# Side-chain edits in a minibinder against an HPt domain-containing protein

The target was an HPt domain-containing protein from Rhodospirillales.

Target sequence: MDRDVSAIEAQIQAKLRDSFLASAQERLDLSINAFEEFVAERGEDALDAVARANHDLKGMGDSFGFPSITLIAMRIEEVLKSSPAGEPGPAQGLRECFQLMNSILAEGTDPGVEATAQQLG

Starting binder sequence: SEEEEEEEEEEELAEELVEIKEAIVDDVLADVEELVMEEVKEKDDIKKAFRIVKHALSILEKQLGKSPSKKKQDLIKSFKKRIKKKILRKAKKQ

Co-folded model of the target and the binder:
């Protein structure tokens, strides 16, 4: 198989991206499940799990070329800090953040922080 | 105190993030090894195998940044030694 420097680098970057996407998806799933558990039962442990998962996603996004994931995780942190997460308004905001993050990870490409910021409002 | 508890929590979260990033690097190193050994085993292209190692390590070292943990440094160093030894062992088979 003929490979030049460009092709080798593309393969390694694709492997990095795929490993990141799998890890980030796992953390997003933990966050969504913990949030829905919090809504149902109001456990402090569940809300703490949401906070921890999004702290991880915030640090991971920028590191692996997905600054939109970092931006969304920051918005989730802001909502958790400033609002009772169980109230309908804050809860809707968090679910919209989860949906946006999920769509980015499913697509496997970052739409850009400017476009993401517009969608976050 | 509450200030001490917050500092311990921040340290724990920072360590967790480092571990997550290292796990991603580990996954990539495993995939790189598979790619390298395919070139050696199936195509007998020893020079290309070494090029793949060189470029993969360069990319991963950049990903780890300027101040990687000692564990990350040891991980890269250990992989480098092991994979070069594997490649050279196959090269001597001619």

All structures and binding outcomes described here were computed predictions, not measurements.

## Binder helix 1 opposite target G59 and F64

The first variant carried L17D, replacing a leucine in binder helix 1 that packed against target D56 and G59. Predicted binding was sharply reduced, and the starting binder remained the working design. The variant could not be placed on the target with confidence. The leucine probably filled a snug, partly buried site, where an aspartate would lose its surrounding water and face the like charge of target D56.

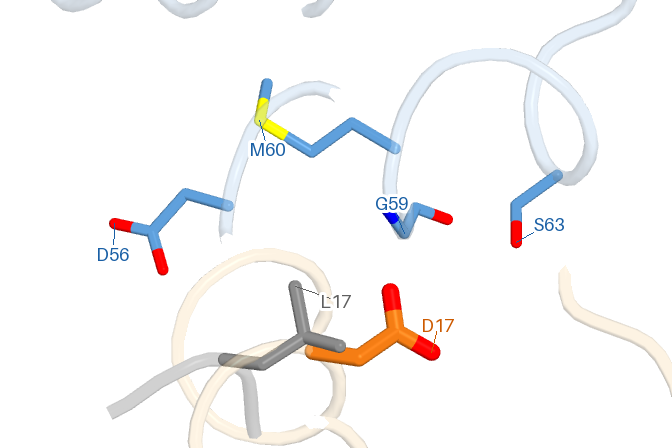
The L17D edit beside target D56, G59, M60 and S63, with the old side chain in gray, the new one in orange and target residues in blue. Dashes in these pictures mark polar contacts in a single prediction; the discussion ignores those that don't recur across predictions.

I24M changed a binder isoleucine that rested on target F20, S23 and F64. The modelled interface deteriorated severely. Methionine kept both phenylalanines but exchanged S23 for M60. Although new contacts formed with target I12 and D2, binder E16 and L17 stopped packing on target D56, and binder D27 lost its hydrogen bond to target S19. The longer side chain may have shifted how the helix was seated.

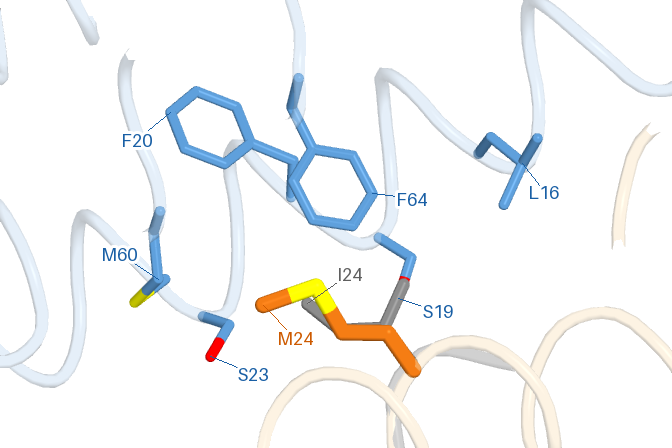
The I24M edit among target F20, S23, M60 and F64.

## The start of helix 1 and the middle of helix 2

E9A removed a binder glutamate that had no stable contact with the target. Predicted binding was essentially unchanged, and the edit was not retained. Alanine made no lasting contact either, consistent with a position outside the interface.

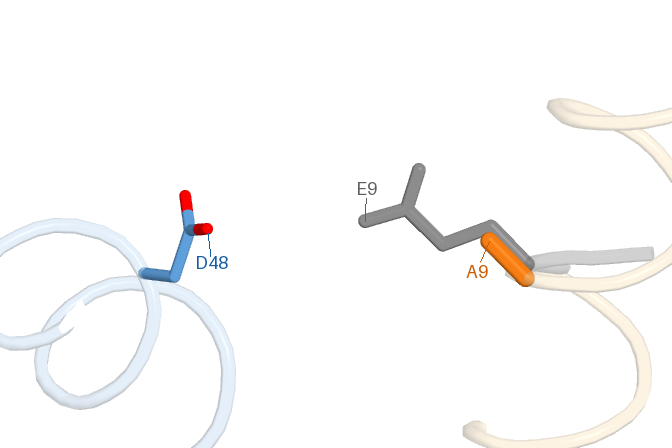
The E9A edit, shown with target D48.

In binder helix 2, H55L replaced a histidine lying against target V5. The modelled interface held about level, so the histidine stayed. Leucine packed on target E9 instead, apparently trading one contact for another of similar value.

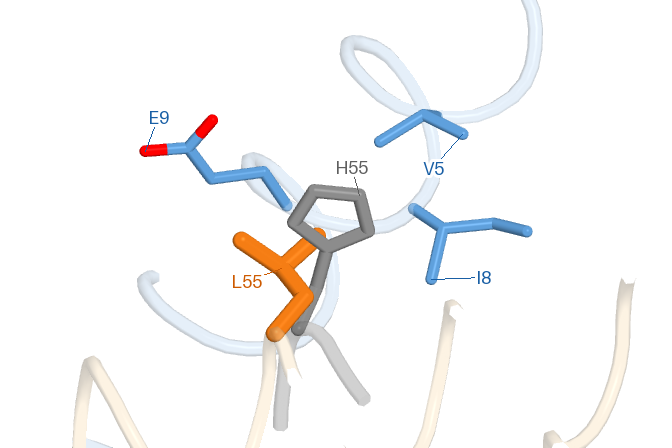
The H55L edit near target V5, I8 and E9.

## The contact with target D56 and G59

L17E returned to the binder leucine that lay on target D56 and G59. This edit was predicted to diminish binding, though less than L17D. Glutamate touched only G59, and contacts gained elsewhere with target S63, I12 and D2 did not compensate. Charge again appeared to suit the site poorly, although the longer side chain may have let its carboxylate sit farther from D56.

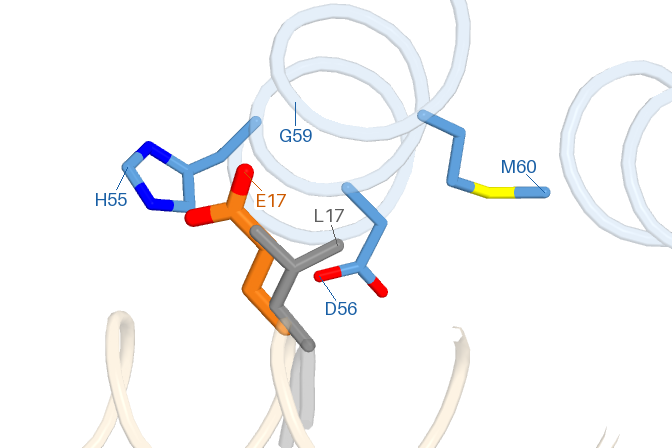
The L17E edit beside target H55, D56, G59 and M60.

## Binder helix 2 near the target's N-terminus

K48F put an aromatic ring in place of a helix 2 lysine that had no persistent partner on the target. Predicted binding improved, and this variant became the working design. The phenylalanine packed on target R3, D4 and V5. Nearby, binder D45 formed a salt bridge with target R3, while binder E39 and H55 gained packing on target I8 and E9, respectively. The ring probably gave the target's N-terminal segment a surface to settle on, and removing a positive charge near R3 may also have helped.

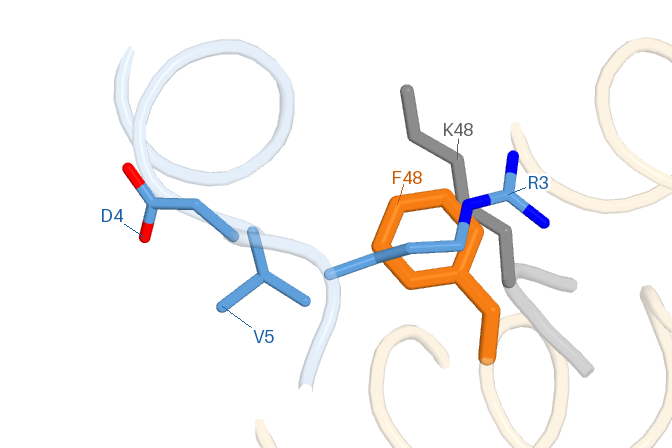
The K48F edit with target R3, D4 and V5, the old binder overlaid on the new pose.

## The contact with target R52 and H55

L13Y enlarged a helix 1 residue that packed against target R52 and H55. The edit made little difference to predicted binding and was set aside. Tyrosine kept both partners, while binder L17 gained a contact with target M60 and binder Q63 lost one with target L16. This position seemed to have room for a ring without profiting from it.

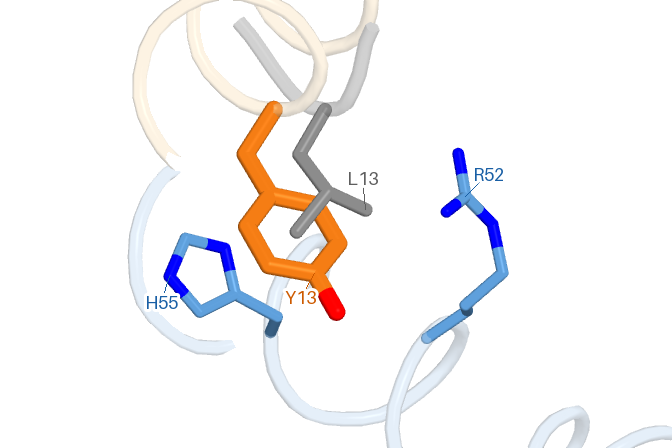
The L13Y edit against target R52 and H55.

## Binder helix 3 and the start of helix 1

K72L replaced a lysine in binder helix 3 that made no stable contact with the target. The modelled interface improved, and the edit joined K48F in the working design. The leucine had no steady target contact either. Elsewhere, binder L64 began to pack on target F64, but binder L35 and E39 lost packing on target K15 and I8, and binder K43 came close to the like-charged target R3. These mixed changes did not explain the gain, which may have come indirectly through the binder's own fold.

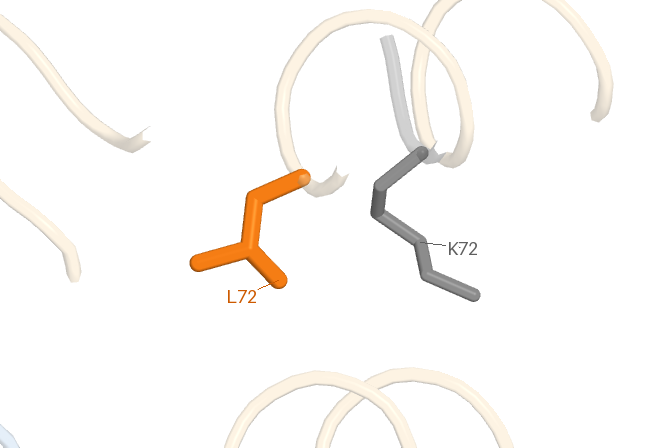
The K72L edit, with the old binder overlaid on the new pose and no target residue close enough to draw.

E8F introduced a ring at a binder glutamate that also lacked a lasting target contact. Predicted binding stayed about the same, and the working design was kept. The ring found no partner, and a new salt bridge between binder E12 and target R52 brought no evident benefit.

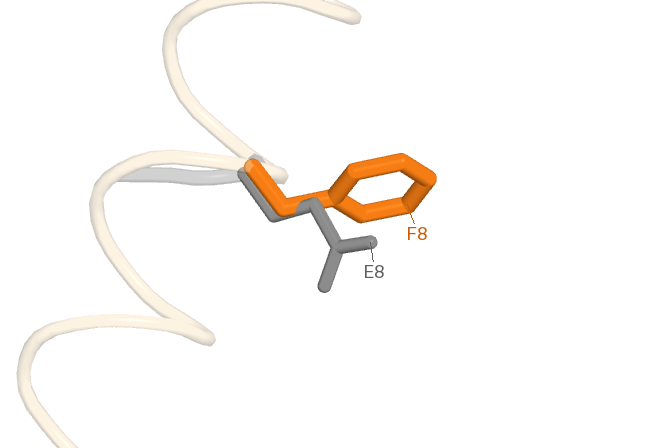
The E8F edit, with no target residue near enough to be shown.

## The central stretch of helix 1

L17F substituted a larger nonpolar side chain for the binder leucine on target D56 and G59. It was predicted to diminish binding greatly. Phenylalanine packed on target G59 and M60 but not D56, and binder K21 lost its hydrogen bond to target S63. Nonpolar character alone was apparently insufficient. Because glycine has no side chain, target G59 allows a close approach that a bulky ring may have obstructed.

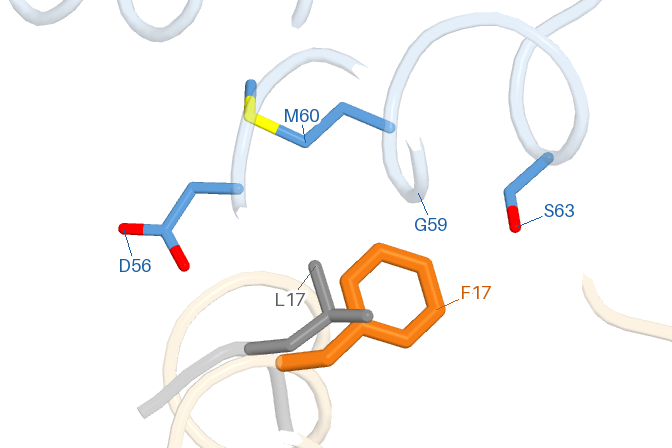
The L17F edit beside target D56, G59, M60 and S63.

I20A shortened a binder isoleucine that spanned target R27, D56 and M60. Predicted binding was reduced. Alanine only grazed R27 and M60, and farther away binder F48 and R51 lost packing on target D4 and V5. A methyl group was probably too small to fill the space between these three target side chains.

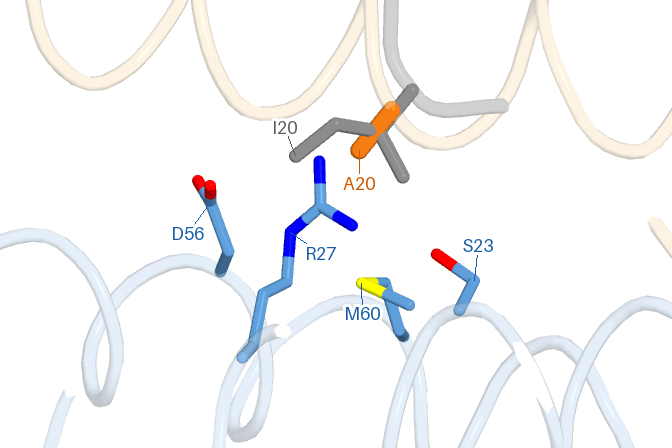
The I20A edit among target S23, R27, D56 and M60.

## Helix 1 from target I12 to S63

V32I added one carbon to a binder valine that touched target I12 in the working design. The modelled interface deteriorated. Isoleucine still packed on I12, but the salt bridge from binder D31 to target K15 disappeared, as did the hydrogen bond from binder H55 to target E9 and the packing of binder R51 on target V5. The extra bulk may have wedged the neighboring helices slightly apart.

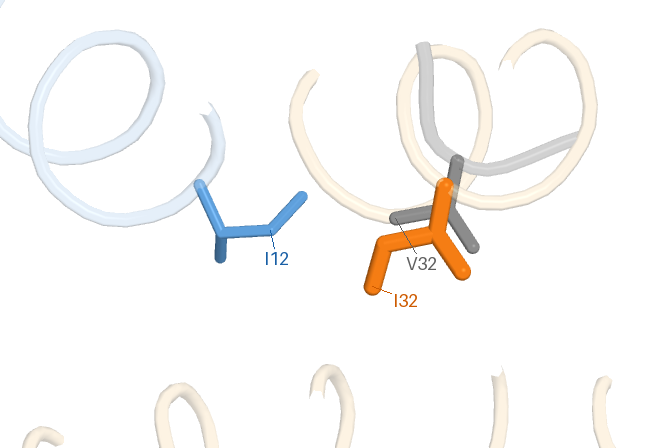
The V32I edit against target I12.

D31E lengthened a binder aspartate that packed on target K15 and formed a salt bridge with it. There was no appreciable change in predicted binding, and aspartate was retained. Glutamate kept the packing but replaced the salt bridge with a hydrogen bond to target Q11, suggesting that either polar arrangement served.

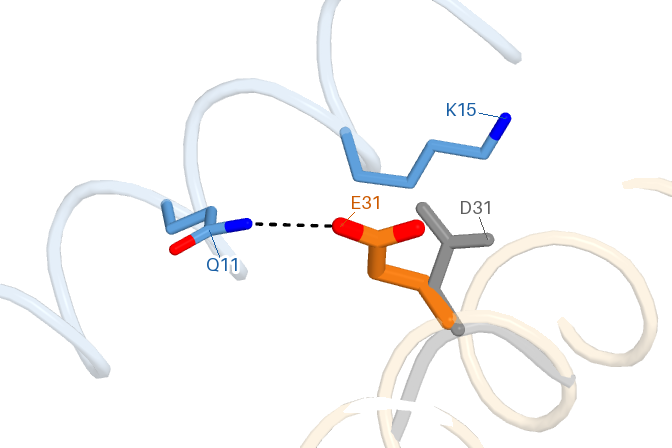
The D31E edit near target Q11 and K15.

K21L replaced a binder lysine that hydrogen-bonded to target S63 and lay against target F64. The edit was predicted to weaken binding. Leucine preserved the F64 contact but could not form the hydrogen bond, and binder I24 lost its packing on target F20. Lysine probably suited this spot because it offered both a hydrocarbon stem for the ring and a polar tip for the serine.

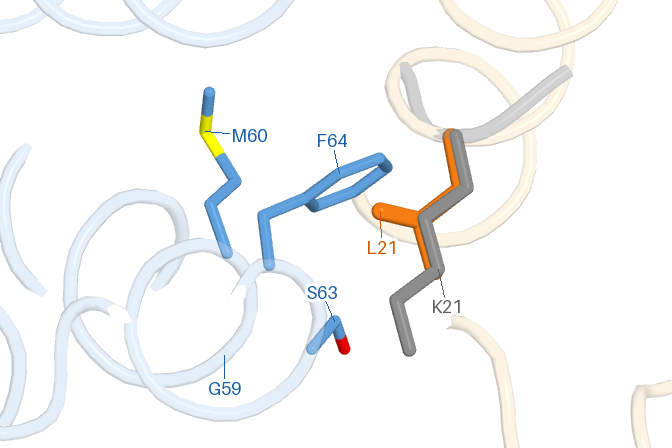
The K21L edit beside target G59, M60, S63 and F64.

L29Q made a binder leucine polar at a position with no steady target contact. Predicted binding fell. Glutamine did not engage the target either, but binder V28 lost its packing on target K15, and binder L60 its packing on target L16. The leucine may have supported the binder's core and thereby held these residues in place.

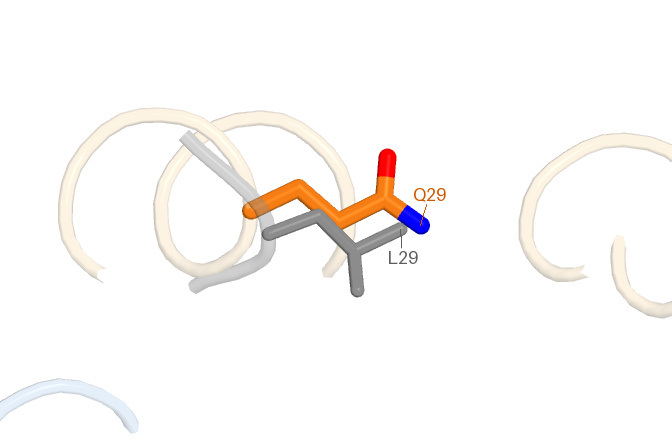
The L29Q edit, with no target residue within drawing range.

## The charged pair of target R52 and D56

E16Q neutralized a binder glutamate that formed a salt bridge with target R52 while packing against the like-charged target D56. Predicted binding was about unchanged, so the edit was not adopted. Glutamine hydrogen-bonded to both residues and still packed on D56. Relief of the repulsion plausibly offset the loss of the salt bridge.

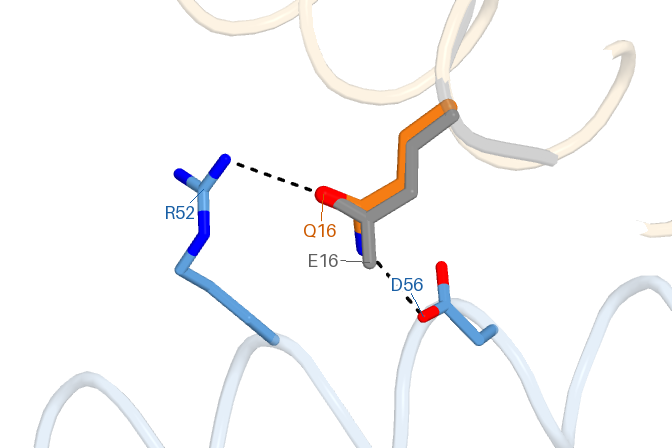
The E16Q edit with target R52 and D56.

E16L put a nonpolar side chain at the same binder glutamate, between target R52 and D56. Here the modelled interface deteriorated sharply. Leucine made only marginal contact with D56, and binder L13, L17 and I24 lost packing on target R52, D56 and S19, respectively. Taken with E16Q, this suggested that the position needed a polar group able to bond with R52, though not necessarily a charge.

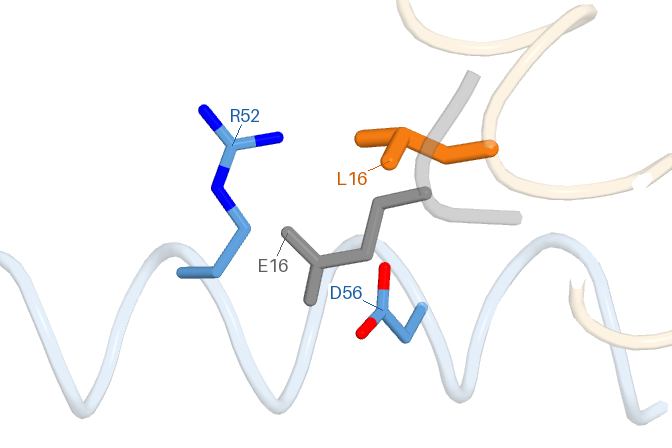
The E16L edit with target R52 and D56.

## Helix 2 at target I12 and helix 1 at target G59

I59L exchanged a helix 2 isoleucine, which packed on target E9, I12 and Q13, for its isomer. Predicted binding was reduced. Leucine kept I12 and Q13 but no longer touched E9. Since the two side chains are the same size, isoleucine's branch near the backbone probably matched this surface better.

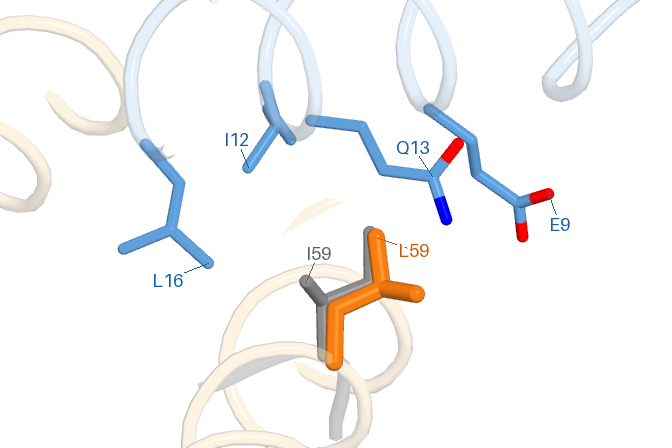
The I59L edit among target E9, I12, Q13 and L16.

L17K placed a positive charge at the binder leucine that packed on target D56 and G59. A large loss of binding was predicted. Lysine formed no salt bridge with D56 and only brushed target H55, while binder E16 lost both its salt bridge to target R52 and its packing on D56. Together with the acidic and aromatic variants, this pointed to a close-fitting site suited to a medium-sized aliphatic side chain.

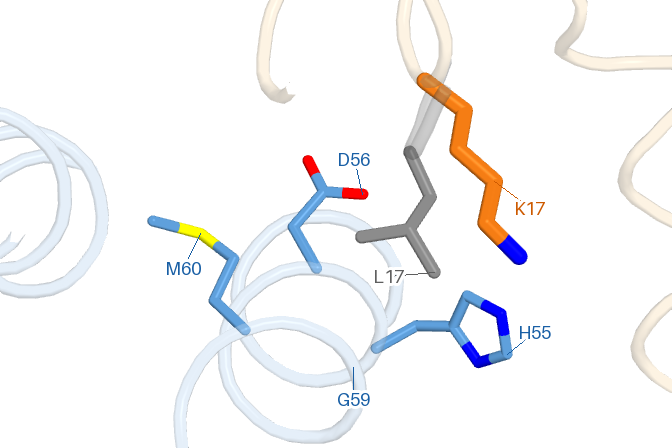
The L17K edit beside target H55, D56, G59 and M60.

## The resulting complex

The best design overall carried K48F and K72L. Its predicted binding was much better than that of the starting binder, and its interface was modelled with confidence.

Final binder sequence: SEEEEEEEEEEELAEELVEIKEAIVDDVLADVEELVMEEVKEKDDIKFAFRIVKHALSILEKQLGKSPSKKLQDLIKSFKKRIKKKILRKAKKQ

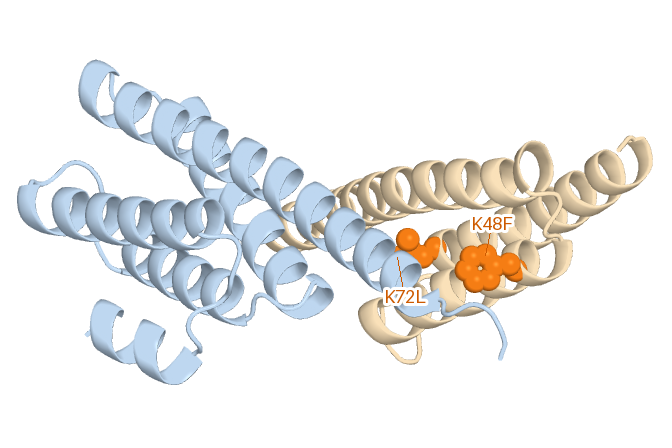
The whole final complex, with the target in pale blue, the binder in pale orange and the side chains changed from the start as orange spheres.

## What the predictions favor against this target

The predictions favor a closely fitted aliphatic strip on binder helix 1: L17 against target D56 and G59, I20 against target R27, D56 and M60, I24 against target F20 and F64, and V32 against target I12. On helix 2, they favor I59 over target E9, I12 and Q13, and an aromatic F48 against the target's N-terminal residues. Away from the interface, leucine was preferred at binder positions 29 and 72, possibly for structural support.

Beside the strip, the predictions favor polar partners: glutamate or glutamine at binder position 16 for target R52 and D56, and lysine at 21 for target S63 and F64. Binder positions 13, 31 and 55 each tolerated the one alternative tried, as did the non-contacting positions 8 and 9.

The predictions argue against charge or an aromatic ring at binder position 17, a very small side chain at 20, and leucine in place of the polar residues at 16 and 21. Even conservative nonpolar swaps at 24, 32 and 59 reduced predicted binding, so shape appears to matter at these positions as well as hydrophobicity.